Q: What is the starting design, and how does it sit on its target?

A: It is a 68-residue minibinder against a GatB/YqeY domain-containing protein from the Terrabacteria group. All structures and binding outcomes here are predicted, not measured.

Q: The target sequence is: MVTQSLRDTLTADMKQAMRDRDNETRDTIRFLLSAVKSAEIDKREPLTGDEETALLRSQAKQRRDSIEQFRAGQRDDLADREAAQLAVLERYLPQQMSDEELAGFVAQGIAEAGATSPKEMGKVMGLLTRRSEGRVDGGRLSASVRSALAGDTSG

The starting binder is: GTEPYEALRDPALLARAKREVRRRKFPGVSAKVFNRRADEIVDSVLDLGYVPPPDDLELLDELAAVVQ

Folding the sequences together gives this model.
């Protein structure tokens, strides 16, 4: 039963967060609604459902990049804030692969493609991007494939 | 209100403030990451009336100080 756009869901959830005094959720949703509005202005039309999901993935990626940089700069206070917002945002994405699912997904794709070196990354990425069906961010997928083809998964 | 922050509506002043605060306070953070965070905070306050939490308020105050 799909009768409600992401914007409608976010609006309802923001109002609930206000009633619950859940400031983190409220504020994160306000950022998301602002991003949706900006994208619709640029397009001059409402976003489709696929475009809304792509926007959410872009927003999630930006926060993952920010977390990495703020932690590297020893600003864990700012990184923790970004991480809290990311957790709220992820509630609205299609269910993403866990790290364990991703590792298995990548290993199977590498084996099927017969890839043995990083030079074959494009071959593997082409295969896996189609099969992922949107359950993994492209940057996350490419990083995992690159790591697996290099044979180093220590982190 | 938003009176202390109204100068940040000017795109040129905001751009200068972002460059100066990033250079002084966030030397290890890329312009892409810093500007996204700064733009979100400023837009939320000026356009949506959002009251920022303390860490975001500190950043907002730093930006405003550059253009005062």
């Amino acid at each position: 039963m799909v009768t409600q756009s992401l914007r409608d869901t976010l609006t309802a959830d923001m109002k609930q967060a206000m009633r619950d005094r859940d400031n983190e959720t409220r504020d994160t949703i306000r950022f998301l609604l602002s991003a949706v509005k900006s994208a619709e202005i640029d397009k001059r039309e409402p976003l489709t459902g696929d475009e809304e999901t792509a926007l959410l993935r872009s927003q999630a990626k930006q926060r993952r990049d920010s977390i990495e940089q703020f932690r590297a700069g020893q600003r864990d206070d700012l990184a923790d804030r970004e991480a809290a917002q990311l957790a709220v945002l992820e509630r609205y994405l299609p269910q993403q692969m866990s790290d364990e699912e991703l590792a298995g997904f990548v290993a199977q794709g590498i084996a099927e493609a017969g890839a043995t070196s990083p030079k074959e990354m494009g071959k593997v990425m082409g295969l896996l991007t189609r099969r992922s069906e949107g359950r993994v961010d492209g940057g996350r997928l490419s990083a995992s494939v690159r790591s697996a083809l290099a044979g180093d998964t220590s982190g | 209100g938003t009176e202390p922050y109204e100068a940040l509506r000017d795109p040129a002043l905001l751009a200068r403030a972002k460059r100066e605060v990033r250079r002084r306070k966030f030397p290890g953070v890329s312009a892409k990451v810093f500007n996204r965070r700064a733009d979100e905070i400023v837009d939320s306050v000026l356009d949506l009336g959002y009251v920022p939490p303390p860490d975001d308020l500190e950043l907002l105050d730093e930006l405003a100080a550059v253009v005062q």

Which parts meet?

A: The binder's third helix lies across a mostly helical site, with Val33 against target Phe70 and its neighbours, Arg36 and Arg37 paired with target Glu82, and Glu40 with target Arg63. The preceding loop brings Phe26, Val29 and Ser30 to the area around target Gln69 and Phe70. The binder's fourth helix sits near target Asp77 and Arg81. Each mutant is built on and compared with the incumbent, the best binder so far.

Q: What does Arg36→Asp do?

A: Predicted affinity falls sharply. Binder Arg36 touches target Gln62, hydrogen-bonds to Ser66 and forms a salt bridge with Glu82. The mutant cannot be placed reliably, but a short, negative side chain would probably lose that reach and repel Glu82.

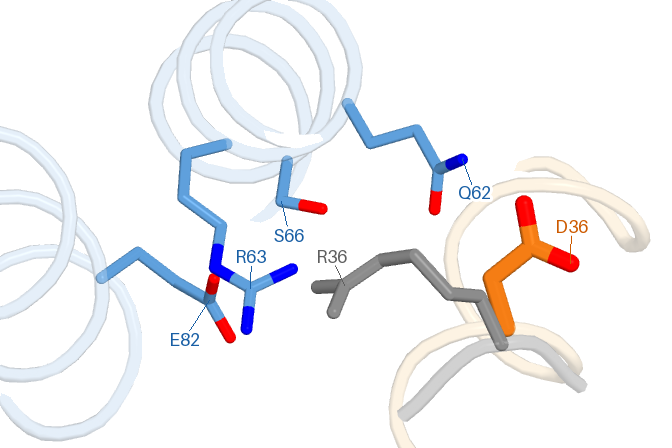
Arg36→Asp, with the old side chain gray, the new one orange, and target Gln62, Arg63, Ser66 and Glu82 blue. Dashes in these pictures mark polar contacts in a single prediction; the text follows the consensus of the predictions, so the two can differ.

Q: And Glu40→Tyr?

A: It is predicted to weaken binding. Binder Glu40 rests on target Phe31 and pairs with target Arg63. Tyrosine has no charge for that pairing and its ring may fit poorly, though there is no dependable model of the complex to check.

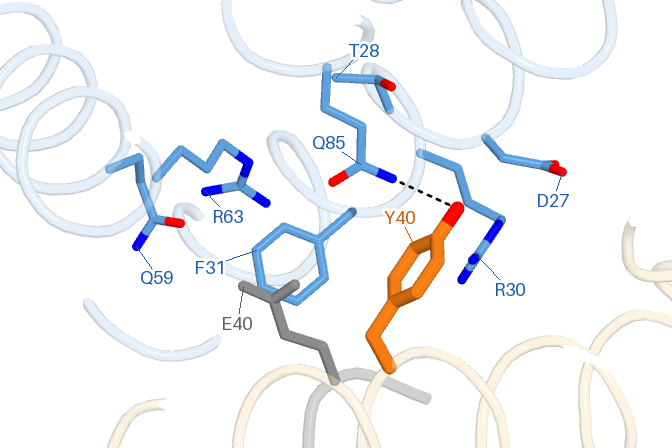
Glu40→Tyr among target residues including Asp27, Phe31 and Arg63.

Q: What about Asp55→Glu?

A: Predicted affinity rises greatly, and this mutant becomes the incumbent. Binder Asp55 sits near target Asp77, negative beside negative. Glutamate, one methylene longer, lies against target Asp77, Leu78 and Arg81 and forms a salt bridge with Arg81. Binder Glu58 also gains one with target Arg75. Since the charge is unchanged, reach is the likely benefit.

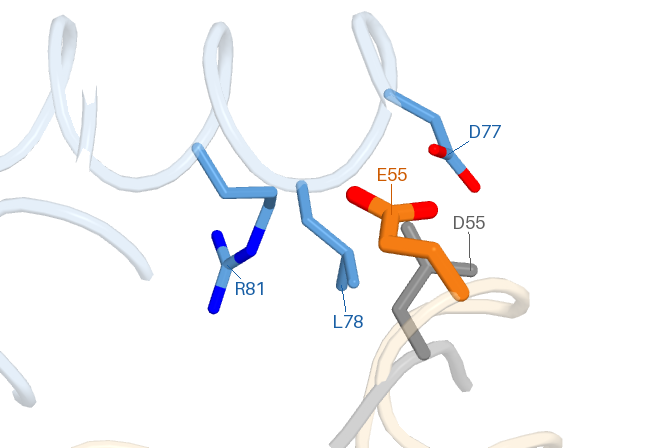
Asp55→Glu beside target Asp77, Leu78 and Arg81.

Q: How does Phe26→Arg fare?

A: The predicted effect is strongly negative. Binder Phe26 nestles against target Phe70, Arg75 and Leu78. No trustworthy arrangement emerges with arginine, which presumably gives up nonpolar packing while bringing positive charge close to Arg75.

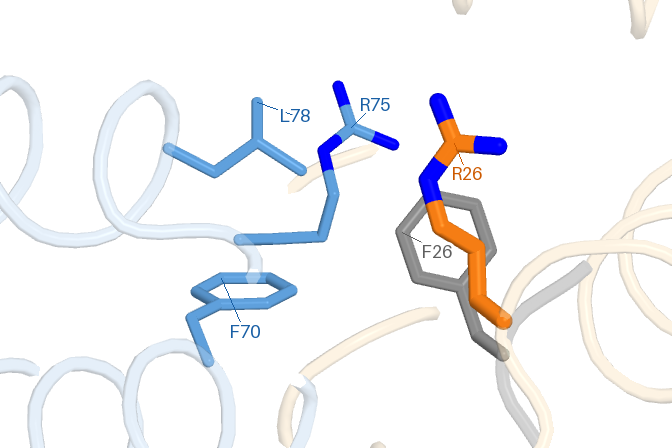
Phe26→Arg laid onto the earlier design's pose, with target Phe70, Arg75 and Leu78.

Q: What happens with Ser30→Leu?

A: Binding is predicted to weaken greatly. Binder Ser30 hydrogen-bonds to target Gln69 through both backbone and side chain. The mutant's position is uncertain, but leucine lacks the hydroxyl, and its bulk may disturb the backbone bond too.

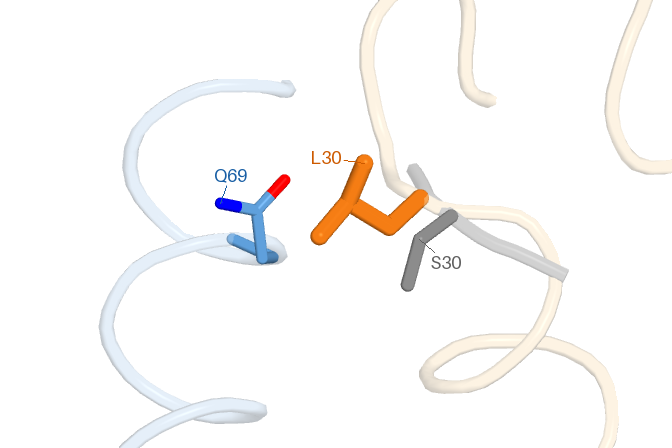
Ser30→Leu next to target Gln69.

Q: And Leu59→Ile?

A: This is predicted to strengthen binding, and it is carried forward. Binder Leu59 has no consistent partner, whereas isoleucine, branched closer to the backbone, meets target Leu78. Binder Arg37 also gains contact with Leu78, binder Ser44 hydrogen-bonds to target Arg30, and binder Tyr50 reaches target Arg26, although binder Glu55 loses its packing against target Arg81. Better coverage of the nonpolar Leu78 may explain the gain.

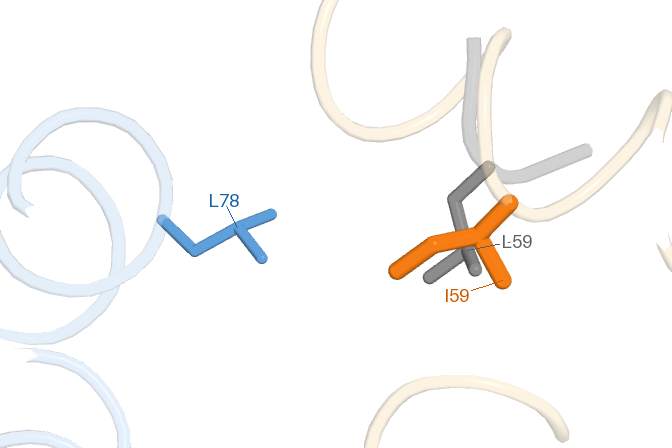
Leu59→Ile next to target Leu78.

Q: What comes of Val33→His + Arg37→Val?

A: Predicted affinity falls steeply. Binder His33 keeps valine's contacts with target Ser66, Gln69 and Phe70 but misses Asp65. Binder Val37 reaches only target Phe70, giving up arginine's salt bridge to target Glu82 and hydrogen bond to the backbone of Leu78. The binder shifts, and its Ser30 loses a hydrogen bond to target Gln69. Either substitution could be responsible.

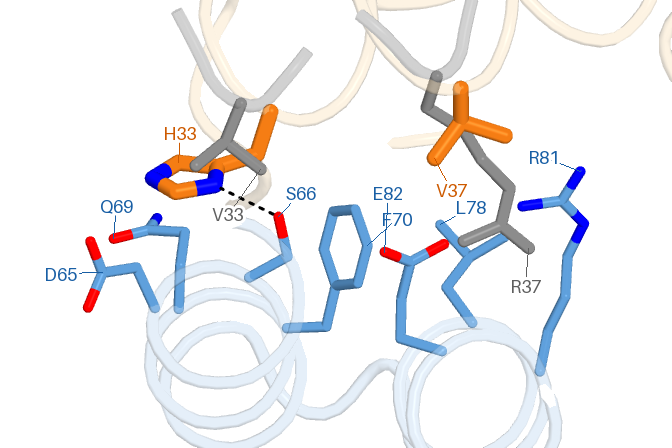
Val33→His + Arg37→Val with target residues including Gln69, Phe70, Leu78 and Glu82.

Q: What about Arg37→Tyr + Glu55→Ile?

A: The pair is predicted to weaken binding substantially. Binder Tyr37 lies against target Phe70, Leu78 and Arg81, and binder Ile55 still touches target Asp77 and Leu78. However, the arginine's salt bridge and hydrogen bond disappear, as does the bond from binder Ser44 to target Arg30. Packing seems a poor replacement for these polar links, though neither substitution is isolated.

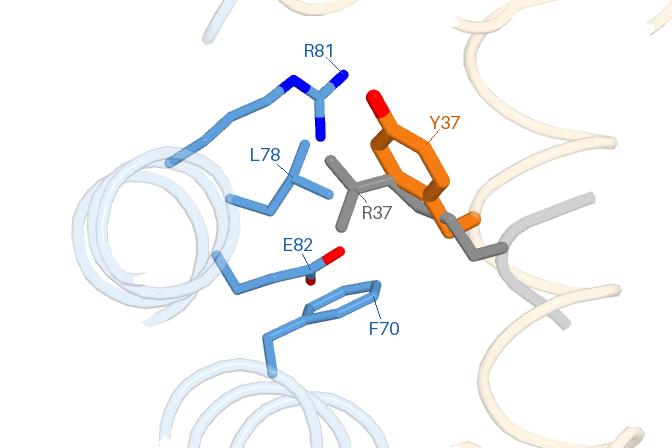
Arg37→Tyr with target Phe70, Leu78, Arg81 and Glu82.

Q: What does Glu40→Tyr do on the current incumbent?

A: Its predicted effect is strongly negative. Tyrosine contacts target Asp27, leaving both target Phe31 and the salt bridge with Arg63. Binder Glu55 regains its pairing with target Arg81, but binder Arg37 loses its packing against target Leu78. The ring apparently cannot use the space that glutamate occupies.

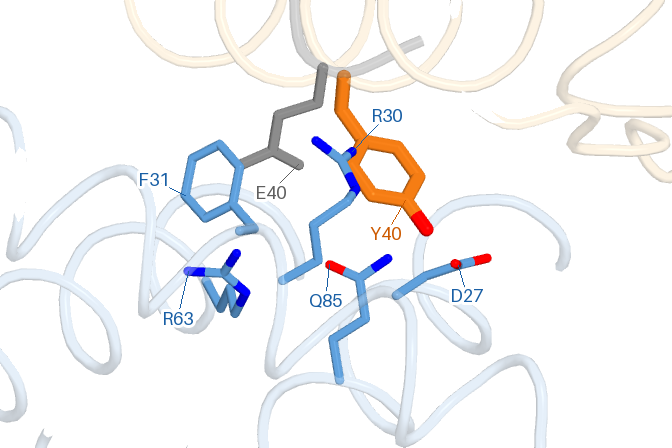
Glu40→Tyr with target Asp27, Arg30, Phe31, Arg63 and Gln85.

Q: And Glu55→Arg?

A: Predicted affinity falls a long way. The arginine forms a salt bridge with target Asp77, but it also approaches the positive target Arg75 and no longer touches target Leu78. Binder Val33 and Arg37 each lose some packing. Matching one charge probably cannot pay for repulsion and lost contact nearby.

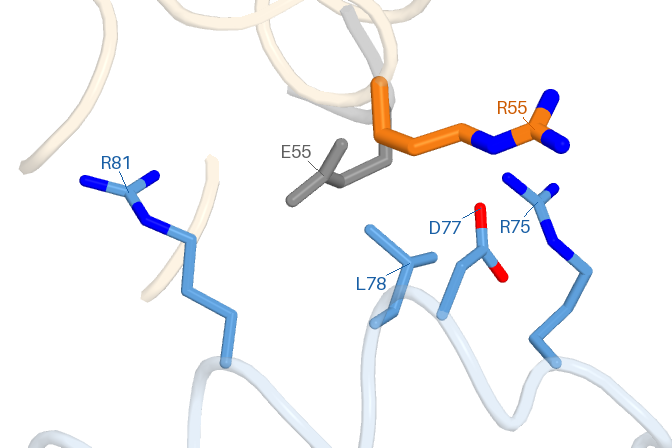
Glu55→Arg with target Arg75, Asp77, Leu78 and Arg81.

Q: How does Glu40→Leu + Ser44→Gly compare?

A: The predicted effect is positive, and both substitutions join the incumbent. Binder Leu40 stays on target Phe31 without the salt bridge to Arg63, while binder Gly44 only grazes Phe31 and loses serine's hydrogen bond to target Arg30. Binder Leu48 now meets Phe31 and makes a backbone hydrogen bond to Arg30, and binder Arg37 gains contact with target Phe70. Leucine plausibly suits the aromatic surface and glycine may let the helix settle closer, but the credit cannot be divided.

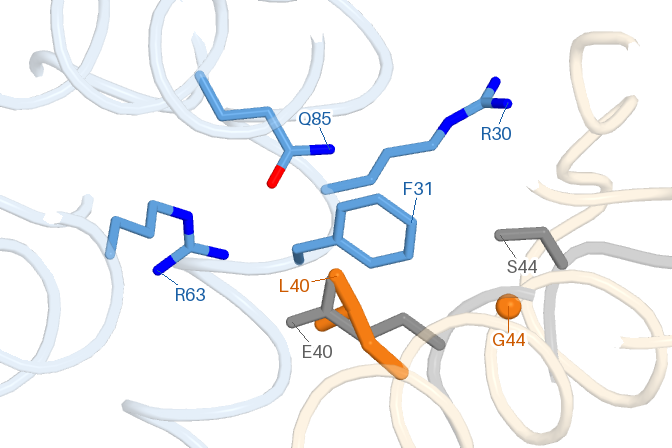
Glu40→Leu + Ser44→Gly with target Arg30, Phe31, Arg63 and Gln85.

Q: What happens with Arg37→Met + Pro53→Asn?

A: Binding is predicted to weaken sharply. Binder Arg37 spans target Phe70, Leu78, Arg81 and Glu82, whereas methionine retains only Phe70 and none of the polar bonds. Binder Pro53 rests on target Arg81, but asparagine merely brushes target Arg75. The binder adopts a different pose, so the damage may extend beyond either position.

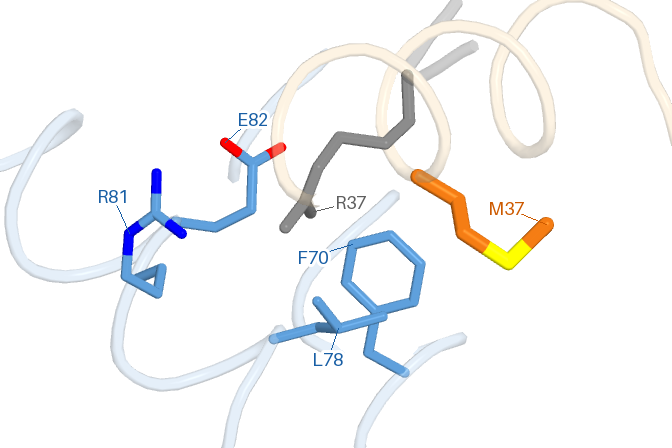
Arg37→Met with target Phe70, Leu78, Arg81 and Glu82.

Q: And Arg36→Trp + Glu55→His?

A: There is a large fall in predicted affinity. In the incumbent, binder Arg36 pairs with target Glu82 and binder Glu55 with target Arg81. Removing both salt bridges is a plausible cause, but the mutant's placement is too uncertain to reveal its contacts.

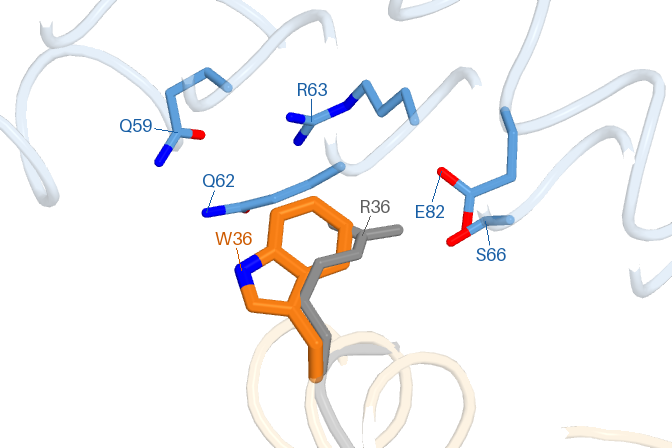
Arg36→Trp laid onto the earlier design's pose, near target Gln62, Arg63, Ser66 and Glu82.

Q: What about Val33→Leu + Arg37→Met?

A: The predicted effect is heavily negative. The binder docks differently, with its Leu33 missing target Asp65 and its Met37 again reaching only target Phe70. Every mutant that replaces binder Arg37 fares much worse, which suggests that its charged tip matters, although each carries a second substitution.

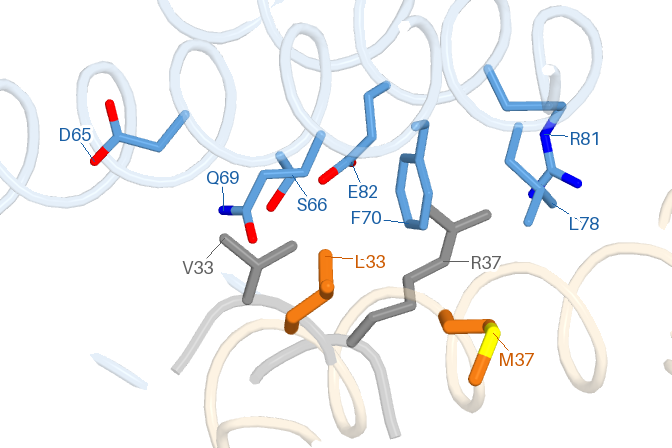
Val33→Leu + Arg37→Met with target residues including Asp65, Phe70, Leu78 and Glu82.

Q: What does Phe26→Gln + Leu40→Trp do?

A: It is predicted to weaken binding greatly. The incumbent has Phe26 on target Phe70 and Leu78, and Leu40 on target Phe31. Glutamine may be too polar for the first patch and tryptophan too large for the second, but no reliable complex is available to tell.

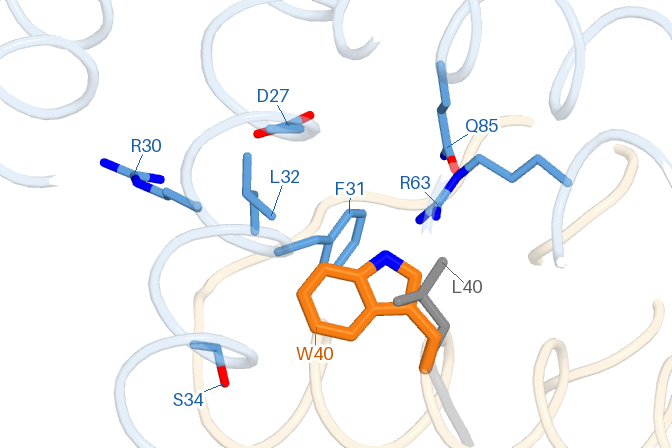
Leu40→Trp laid onto the earlier design's pose, near target Arg30, Phe31, Ser34 and Arg63.

Q: And Val33→Ala + Leu40→Glu?

A: Predicted affinity falls. Binder Glu40 recovers the salt bridge to target Arg63, but binder Ala33 touches only target Ser66 and Gln69, losing Asp65 and Phe70. Binder Phe26 also leaves target Phe70, and binder Ser30 and Arg37 each lose a hydrogen bond. Alanine may underfill its site, though the glutamate could contribute too.

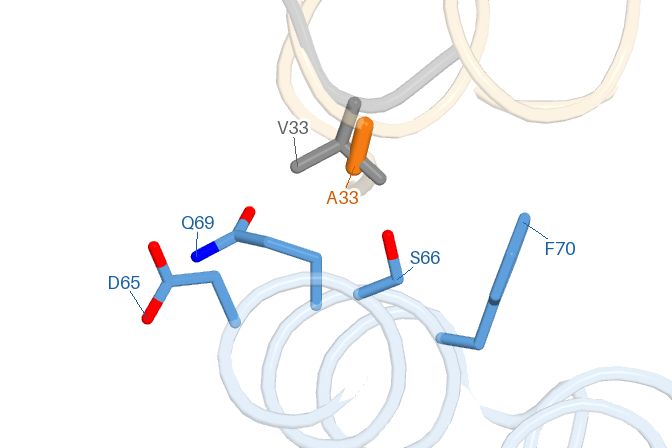
Val33→Ala with target Asp65, Ser66, Gln69 and Phe70.

Q: How does Glu55→Asp + Asp56→His fare?

A: The predicted effect is strongly negative. Binder Glu55 lies on target Asp77 and Leu78 and pairs with Arg81, while binder Asp56 makes only glancing contact. The mutant has no well-defined placement. Undoing the earlier lengthening at position 55 probably hurts, but histidine's share is unknown.

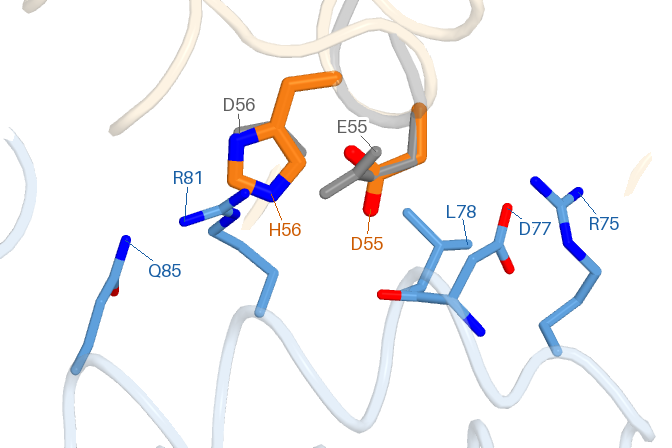
Glu55→Asp + Asp56→His laid onto the earlier design's pose, near target Asp77, Leu78 and Arg81.

Q: What about Glu55→Trp?

A: Predicted affinity falls sharply. Tryptophan cannot form the salt bridge to target Arg81, and its large ring probably fits poorly among the charged side chains there. Where the binder would then sit is unresolved.

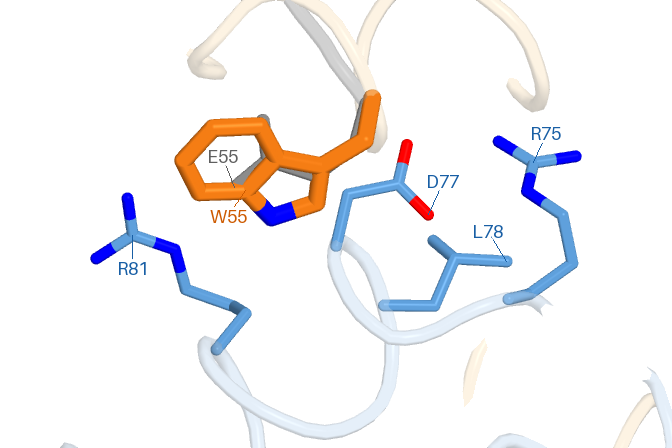
Glu55→Trp laid onto the earlier design's pose, near target Arg75, Asp77, Leu78 and Arg81.

Q: And Ser30→Gln + Leu40→Phe?

A: Together they are predicted to weaken binding greatly. Binder Gln30 touches target Gln69 without serine's hydrogen bonds, and binder Phe40 keeps target Phe31 while adding Gln85. Binder Arg37 now hydrogen-bonds to target Gln85 instead of the backbone of Leu78. The cause could be the loosened loop, the larger side chain at position 40, or both.

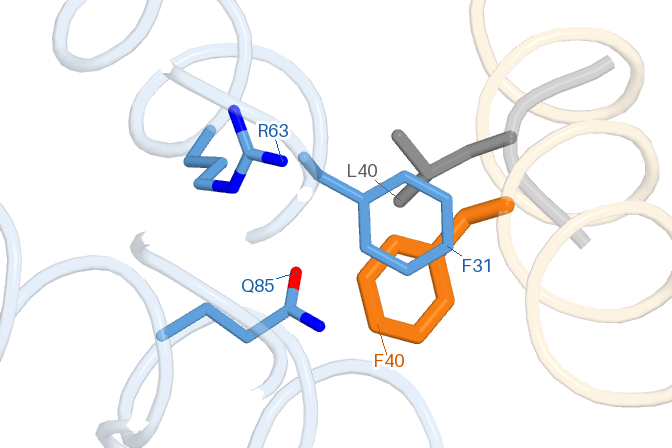
Leu40→Phe with target Phe31, Arg63 and Gln85.

Q: Which design stands best overall?

A: The one carrying Glu40→Leu + Ser44→Gly + Asp55→Glu + Leu59→Ile. Its predicted binding is far stronger than the starting design's, and its interface is modelled with confidence.

Its sequence is: GTEPYEALRDPALLARAKREVRRRKFPGVSAKVFNRRADLIVDGVLDLGYVPPPEDLEILDELAAVVQ

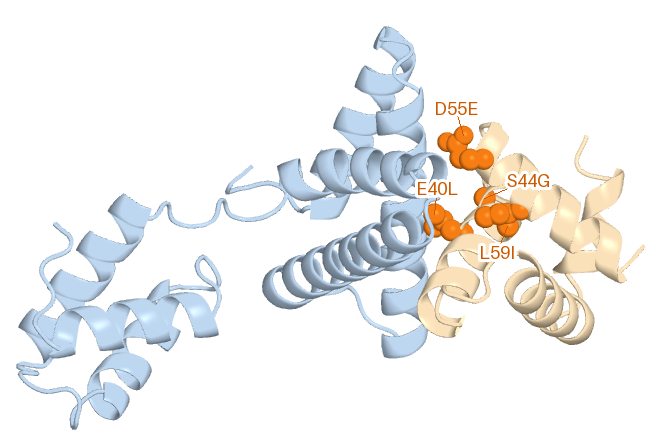
The final complex, with the target pale blue, the binder pale orange and side chains that differ from the start as orange spheres.

Q: What does this target want from a binder?

A: The predictions favor nonpolar cover for target Phe70 and Leu78, supplied by an aromatic ring at binder position 26, a compact valine at 33 and isoleucine at 59. Near target Phe31, they favor binder Leu40 together with Gly44, even at the cost of a salt bridge.

Around that packing, they favor polar groups with suitable reach: binder Arg36 and Arg37 for target Glu82, a small hydrogen-bonding Ser30 for target Gln69, and glutamate over aspartate at binder position 55 for target Arg81.

They disfavor reversing the charge at binder positions 36 or 55, and placing arginine at 26, leucine at 30, tyrosine at 40 or tryptophan at 55. Replacing Arg37, resizing Val33 and putting other aromatic rings at 40 also look unfavorable, though that evidence comes only from paired substitutions.